A tryptophan on a helix of the target, flanked by a leucine, a threonine and a loop arginine, marked the site studied here. The target was a bacterial protein containing a co-chaperone DjlA N-terminal domain, and its partner was an 82-residue helical minibinder.

Target sequence: MLNHILDWARGDARPVADDTTLRRAVAALLMEAARVDDSLDEPESERIQTLLAWRFRLGPFEAAQLGAEAERASDGAVSWHALTHTIREHCDEPARIRIVEMLWDVILADGNIDDLEANLMRRVAALLFVSDADSGAARRRVLARNGATAAANGEPE

Starting binder: SFEEVREMLLELMEEIEELFFKVMDGKYEGTLDREKSEKEVEKLKKKYAKIVKKIEDEGVEEDEEMINLKEQSKKYLNNILN

Co-folded model of the target and the binder:
Amino acid sequence: MLNHILDWARGDARPVADDTTLRRAVAALLMEAARVDDSLDEPESERIQTLLAWRFRLGPFEAAQLGAEAERASDGAVSWHALTHTIREHCDEPARIRIVEMLWDVILADGNIDDLEANLMRRVAALLFVSDADSGAARRRVLARNGATAAANGEPE
Amino acid sequence: SFEEVREMLLELMEEIEELFFKVMDGKYEGTLDREKSEKEVEKLKKKYAKIVKKIEDEGVEEDEEMINLKEQSKKYLNNILN
Repeated sequence: MLNHILDWARGDARPVADDTTLRRAVAALLMEAARVDDSLDEPESERIQTLLAWRFRLGPFEAAQLGAEAERASDGAVSWHALTHTIREHCDEPARIRIVEMLWDVILADGNIDDLEANLMRRVAALLFVSDADSGAARRRVLARNGATAAANGEPE
Repeated sequence: SFEEVREMLLELMEEIEELFFKVMDGKYEGTLDREKSEKEVEKLKKKYAKIVKKIEDEGVEEDEEMINLKEQSKKYLNNILN
């Protein structure tokens, strides 16, 4: 128990070894989604790290390292087709829908969506074999969560 | 003492981890009780504040591990419900 918590705090939380390729693909996909609006800011980076930590049961340091690797790797050499292929190989349908929901979480973080982001999400969902209905439901879940967070913080919606 | 503070931080980190996964699972499953979760976060924030005050009041010399535990605790507690 004590060693587990120390490992988590140091970023030594033991990941499932077979998930390294999947982790990198999901991290890269989230980073690419965040960069559609030009630059990645600190709140976006922290949101991606939180999602990675949750999805892969990573410690905060390990999640930050994975995010930093993905950010450096997204210099134009990353293929959307390759990333989504990797995810399809490692994930069943519920897991692919959850990844689409994570993408919506990143894109909708500030409440705005433009045509570029909408086109990206349509293409990515199709490449992940996630139906328009399931992607739309995932989007609505994110918007509902964002609305609840805004209300709790006293922010206008 | 150093050892007392270290144990308090490790216990806090375990509670934060448990709450983090509970909250995130609830968010994605649509079962999150936000009001209850806010109370749980506030309880842990109070524990964090007591630990920080104890470090300052007793002049505890922090090693790299303790600094990391403090920083990650604060980061997670401030962001877990966002």

All structures and binding verdicts were predictions, untested by experiment.

At the start, Phe20, Phe21, Met24, Asp25 and Tyr28 on the binder's first helix surrounded that tryptophan, Trp54. The second helix reached target Thr149 and Ala152, and the third met target residues including Ala9, Gln49 and Pro60. Each step mutated the reference, meaning the best binder so far, and was judged against it.

## Step 1: M24E

Binder Met24, on the first helix, lay against target Thr50 and Trp54. In the prediction, M24E seemed to leave affinity lower, and it was dropped. The variant could not be placed reliably, perhaps because a carboxylate is costly to bury beside an indole ring.

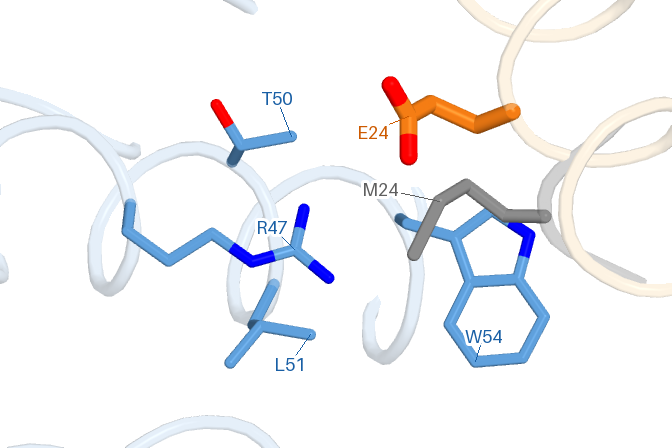
M24E near target Thr50, Leu51 and Trp54, with the old side chain gray, the new one orange and target residues blue. Here and below, any dashes link polar atoms that lie close in one sampled model; the discussion ignores those that don't recur across predictions.

## Step 2: F21Y

F21Y added a hydroxyl to a first-helix ring resting on target Trp54 and Arg57. Its computed effect on binding was favorable, and the variant became the reference. Tyrosine kept those contacts and hydrogen-bonded to the backbone of target Leu58. That bond plausibly outweighed the contacts lost elsewhere, with target Thr50 and Thr149.

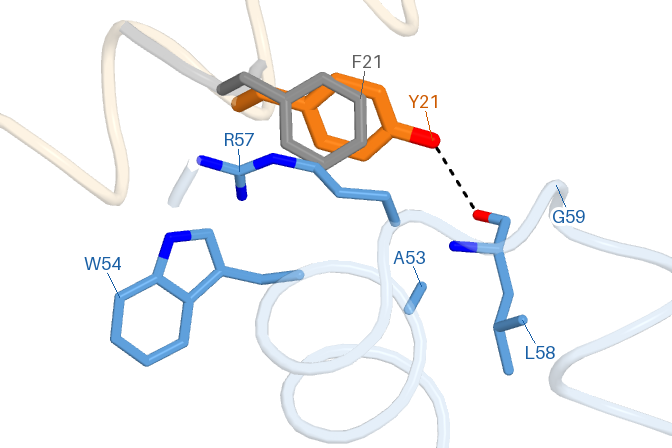
F21Y beside target Trp54, Arg57 and Leu58.

## Step 3: Y28F

Binder Tyr28, on the first helix, sat among target Trp54, Arg98, Glu101, Met102 and Arg145 and hydrogen-bonded to Asp105. Y28F was predicted to impair binding severely and was set aside. No dependable binding arrangement emerged, suggesting that this reference relied on the hydroxyl.

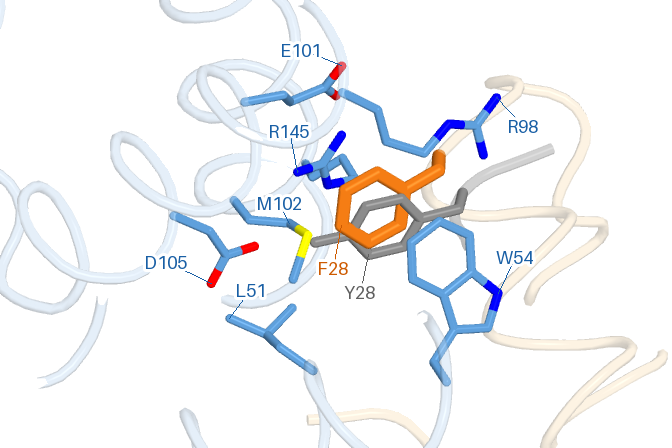
Y28F among target Trp54, Met102, Asp105 and Arg145.

## Step 4: L69F

Binder Leu69, on the third helix, had no consistent target contact in this reference. L69F appeared to leave modelled affinity far lower, so leucine stayed. The new ring reached target Ala9, a contact that did not explain the loss.

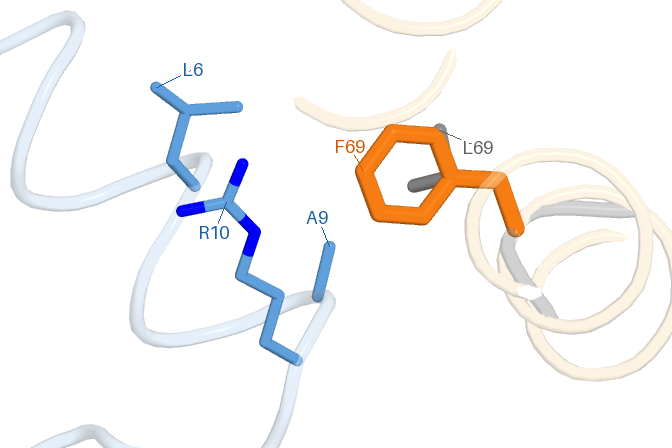
L69F near target Leu6, Ala9 and Arg10, with the old binder laid onto the new pose.

## Step 5: E17L, Y21D, D25Y and L69W

Binder Glu17 grazed target Gly59 and Pro60, while binder Tyr21 engaged target Trp54, Arg57 and Leu58. Binder Asp25 made a hydrogen bond to target Trp54 and a salt bridge to Arg57, and binder Leu69 lacked a regular partner. For the four mutations together, the predicted call was strongly unfavorable, and none was kept. The binder's placement became uncertain. Disruption around the tryptophan was a likely cause, though no single mutation could be blamed.

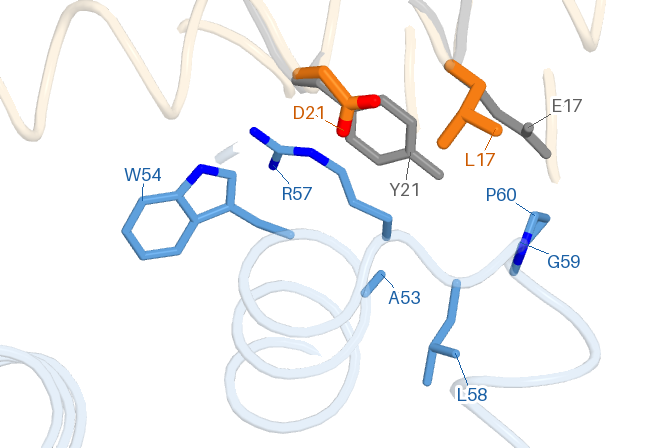
E17L and Y21D near target Trp54, Arg57 and Pro60, with the variant laid onto the earlier pose.

## Step 6: E17M

E17M replaced only the first-helix glutamate that skimmed target Gly59 and Pro60. It was predicted to improve binding greatly and gave the new reference. Methionine settled against target Trp8 and Pro60, nonpolar surfaces that presumably suited a flexible, uncharged chain. Binder Leu69 also gained contact with target Phe61, and binder Lys75 with target Glu46 and Gln49.

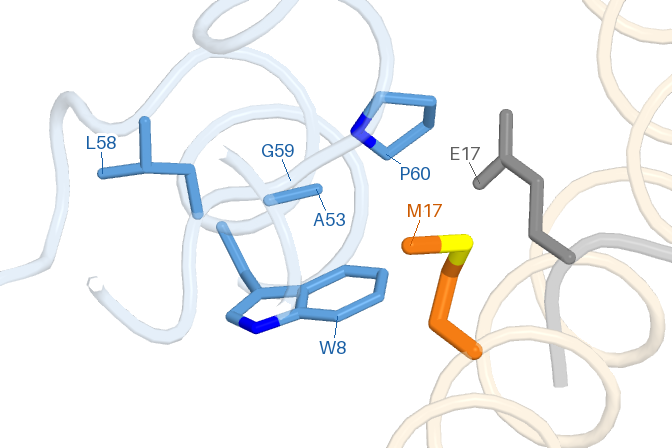
E17M beside target Trp8 and Pro60.

## Step 7: L69Y

Binder Leu69 now leaned on target Phe61. L69Y seemed to leave computed affinity about where it was, and it was not adopted. Tyrosine touched target Phe61 and Ala9 and hydrogen-bonded to the Ala9 backbone. That bond may merely have repaid the cost of stripping water from the hydroxyl.

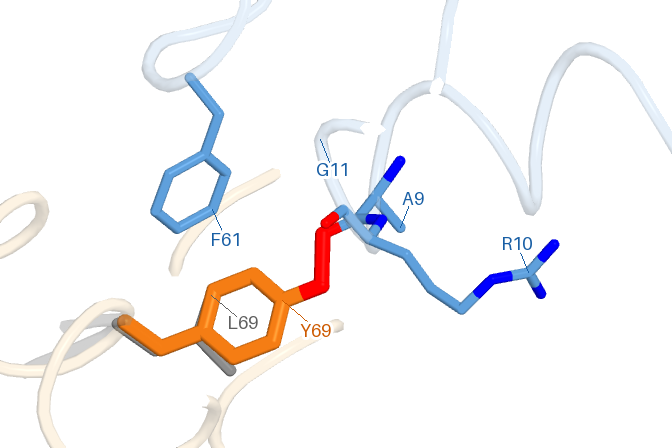
L69Y near target Ala9 and Phe61.

## Step 8: D25M

D25M removed the first-helix carboxylate that bonded to target Trp54 and Arg57. The computed verdict on binding was strongly unfavorable, and aspartate was retained. No trustworthy complex resulted, probably because methionine could neither pair with the arginine's charge nor accept a comparable hydrogen bond from the indole.

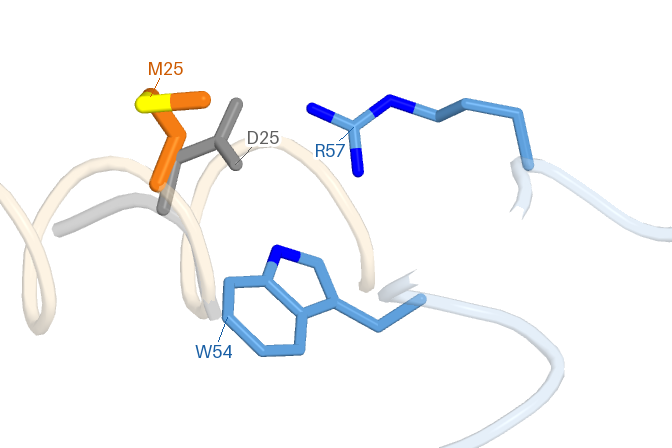
D25M beside target Trp54 and Arg57, with the variant laid onto the earlier pose.

## Step 9: E11Q

Binder Glu11, on the first helix, had no lasting contact with the target. By prediction, E11Q probably made no difference to binding, and the reference stood. Glutamine was equally unengaged, so the charge here apparently mattered little.

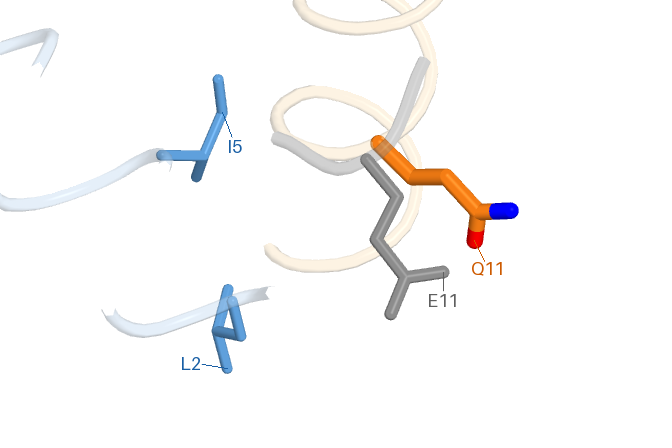
E11Q with target Leu2 and Ile5.

## Step 10: L10E

Binder Leu10, on the first helix, touched target Ile5 and Leu6. L10E appeared to leave predicted affinity about unchanged and was not carried forward. Glutamate gave up those contacts, which suggested that this hydrophobic patch contributed little.

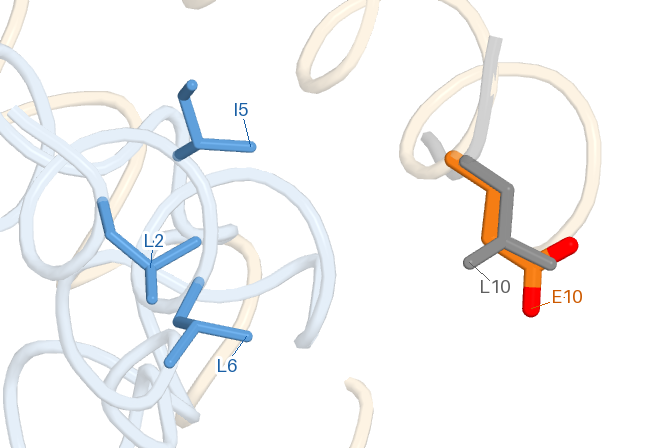
L10E near target Leu2, Ile5 and Leu6.

## Step 11: E7H, L10F, Y21W and N68V

On the binder's first helix, Glu7 met target Leu2, Leu10 met target Ile5 and Leu6, and Tyr21 engaged target Trp54, Arg57 and Leu58. Asn68, on its third, touched target Phe61. The predicted effect of the combination was unfavorable, and it was discarded.

Binder His7 disengaged, binder Phe10 reached target Ala9, and binder Val68 stayed on target Phe61. Binder Trp21 still lay against target Trp54 and Arg57 but bonded to the backbone of Ala53 instead of Leu58. That exchange may have hurt, although it was not tested alone.

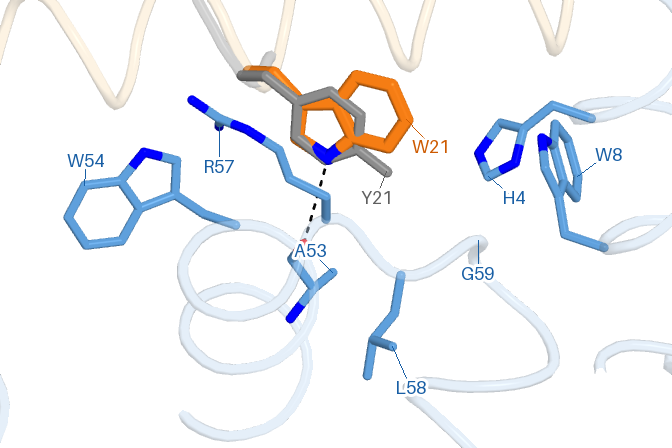
Y21W among target Ala53, Trp54, Arg57 and Leu58.

## Step 12: F20V, Y28F, E65L and N68A

Binder Phe20 covered target Thr50, Ala53 and Trp54, and binder Tyr28 occupied its niche, bonded to target Asp105. On the third helix, binder Glu65 touched target Leu6 and paired with Arg10, while binder Asn68 met target Phe61. Together the mutations were predicted to improve binding, and all four entered the reference.

Binder Val20 only brushed target Thr50, and binder Phe28 nestled among target Leu51, Trp54, Arg98, Glu101 and Met102. Binder Leu65 and Ala68 both contacted target Phe61. Binder Met24 gained target Thr50 and Leu51, and a hydrogen bond to target Gln49 passed from binder Lys75 to Gln72.

Better nonpolar packing around target Leu51 and Phe61 may have explained the gain, but the credit belonged to the set. Y28F, so damaging alone in an earlier reference, was accommodated in these surroundings.

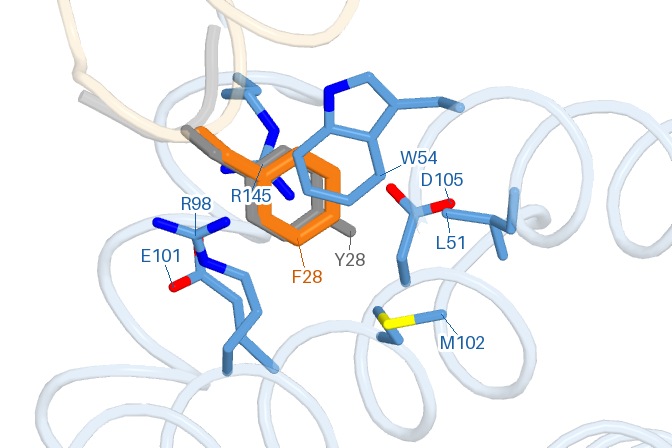
Y28F among target Leu51, Trp54, Arg98, Glu101 and Met102.

## Step 13: F28L

F28L removed the binder ring lodged among target Leu51, Trp54, Arg98, Glu101 and Met102. It seemed to leave expected affinity far lower, and phenylalanine stayed. Leucine reached only target Trp54, and the binder shifted, losing target Arg145 and Thr149. The smaller, branched chain probably could not fill the niche.

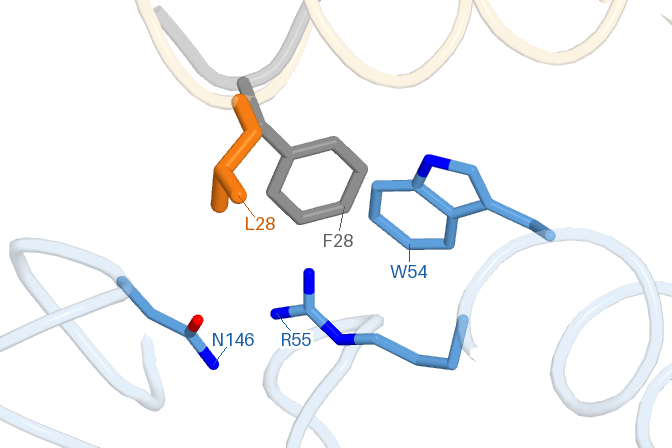
F28L near target Trp54, Arg55 and Asn146, with the old binder laid onto the new pose.

## Step 14: R34S

Binder Arg34, on the second helix, lay against target Thr149 and hydrogen-bonded to it. The computed call on R34S was neutral, and the reference was unchanged. Serine made only glancing contact with target Ala152, implying that the arginine's bond was dispensable.

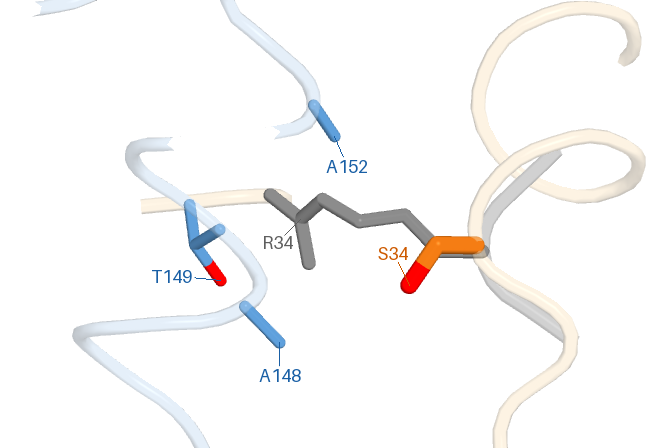
R34S near target Ala148, Thr149 and Ala152.

## Step 15: L10V, E14F, R34K and E38D

Binder Leu10 and Glu14 rested on target Ile5 and Trp8, respectively. On the second helix, binder Arg34 bonded to target Thr149 and binder Glu38 grazed target Ala152. The set was predicted to impair binding severely and was rejected.

Binder Val10 and Phe14 met target Phe61 and Pro60, respectively, while binder Lys34 and Asp38 found no regular partners. The binder shifted and lost contact with target Arg145. Altered first-helix packing may have driven the movement, but this step could not separate the causes.

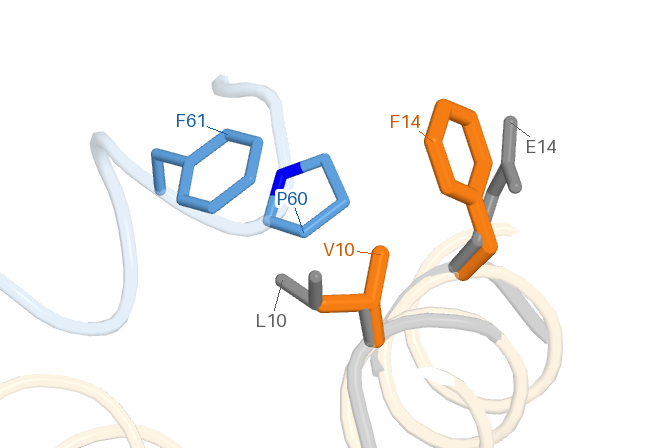
L10V and E14F near target Pro60 and Phe61, with the old binder laid onto the new pose.

## Step 16: E14F

E14F alone replaced the first-helix glutamate lying against target Trp8. Modelled affinity appeared far lower, and glutamate was kept. The ring contacted target Met1, Ile5 and Pro60. Despite some gains elsewhere, binder Met17, Tyr21 and Ala68 lost target Pro60, Trp54 and Phe61, respectively. The added bulk probably displaced more useful contacts, and it may also have contributed to the previous step's result.

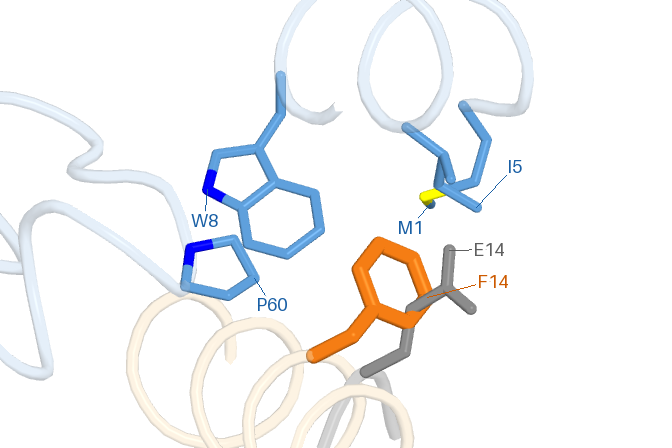
E14F among target Met1, Ile5, Trp8 and Pro60.

## Step 17: M17D

Binder Met17 lay against target Trp8 and Pro60. The predicted effect of M17D on binding was strongly unfavorable, and methionine remained. The variant found no reliable placement. Like the original glutamate, aspartate presumably matched this nonpolar surface poorly.

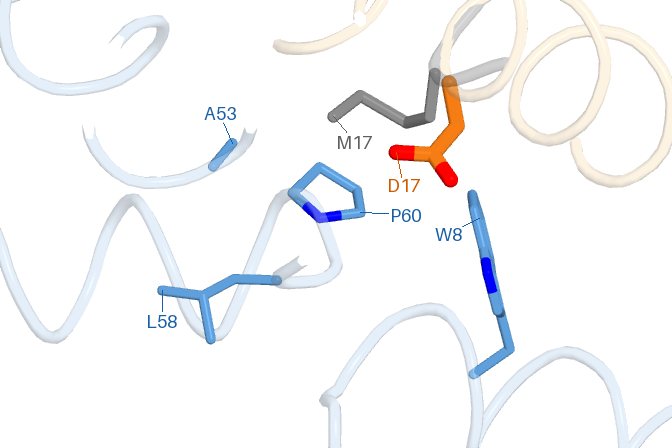
M17D near target Trp8 and Pro60, with the variant laid onto the earlier pose.

## The final design and the target's preferences

The best design was the reference from step 12, carrying E17M, F20V, F21Y, Y28F, E65L and N68A. It was predicted to bind far better than the start, with a confidently modelled interface.

Final binder: SFEEVREMLLELMEEIMELVYKVMDGKFEGTLDREKSEKEVEKLKKKYAKIVKKIEDEGVEEDELMIALKEQSKKYLNNILN

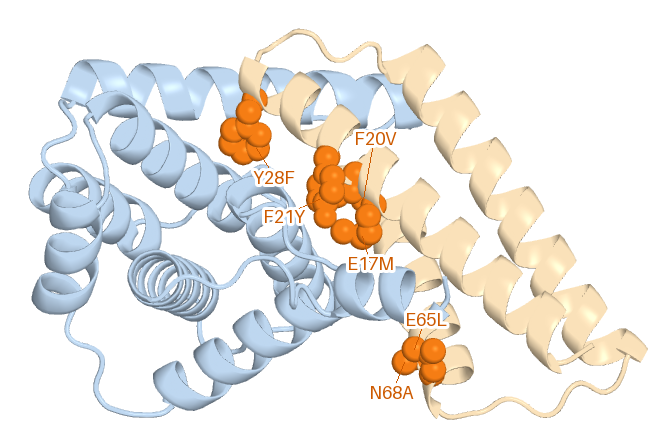
The final complex, with the target pale blue, the binder pale orange and side chains that differ from the start as orange spheres.

The predictions favored a first helix that enclosed target Trp54. On the binder, this meant Tyr21 with its hydroxyl on the target backbone, nonpolar Met24, Asp25 paired with target Arg57, and an aromatic ring at position 28, whose need for a hydroxyl depended on context. They also favored binder Met17 against target Trp8 and Pro60. Nonpolar third-helix residues around target Phe61 and a smaller residue at binder position 20 were supported only as part of a combination.

Binder positions 10, 11 and 34 tolerated the single mutations tried, while position 69 accepted tyrosine in one reference and fared badly with phenylalanine in another. The predictions argued against acidic residues at binder positions 17 and 24, phenylalanine at 14, leucine at 28 and loss of the carboxylate at 25.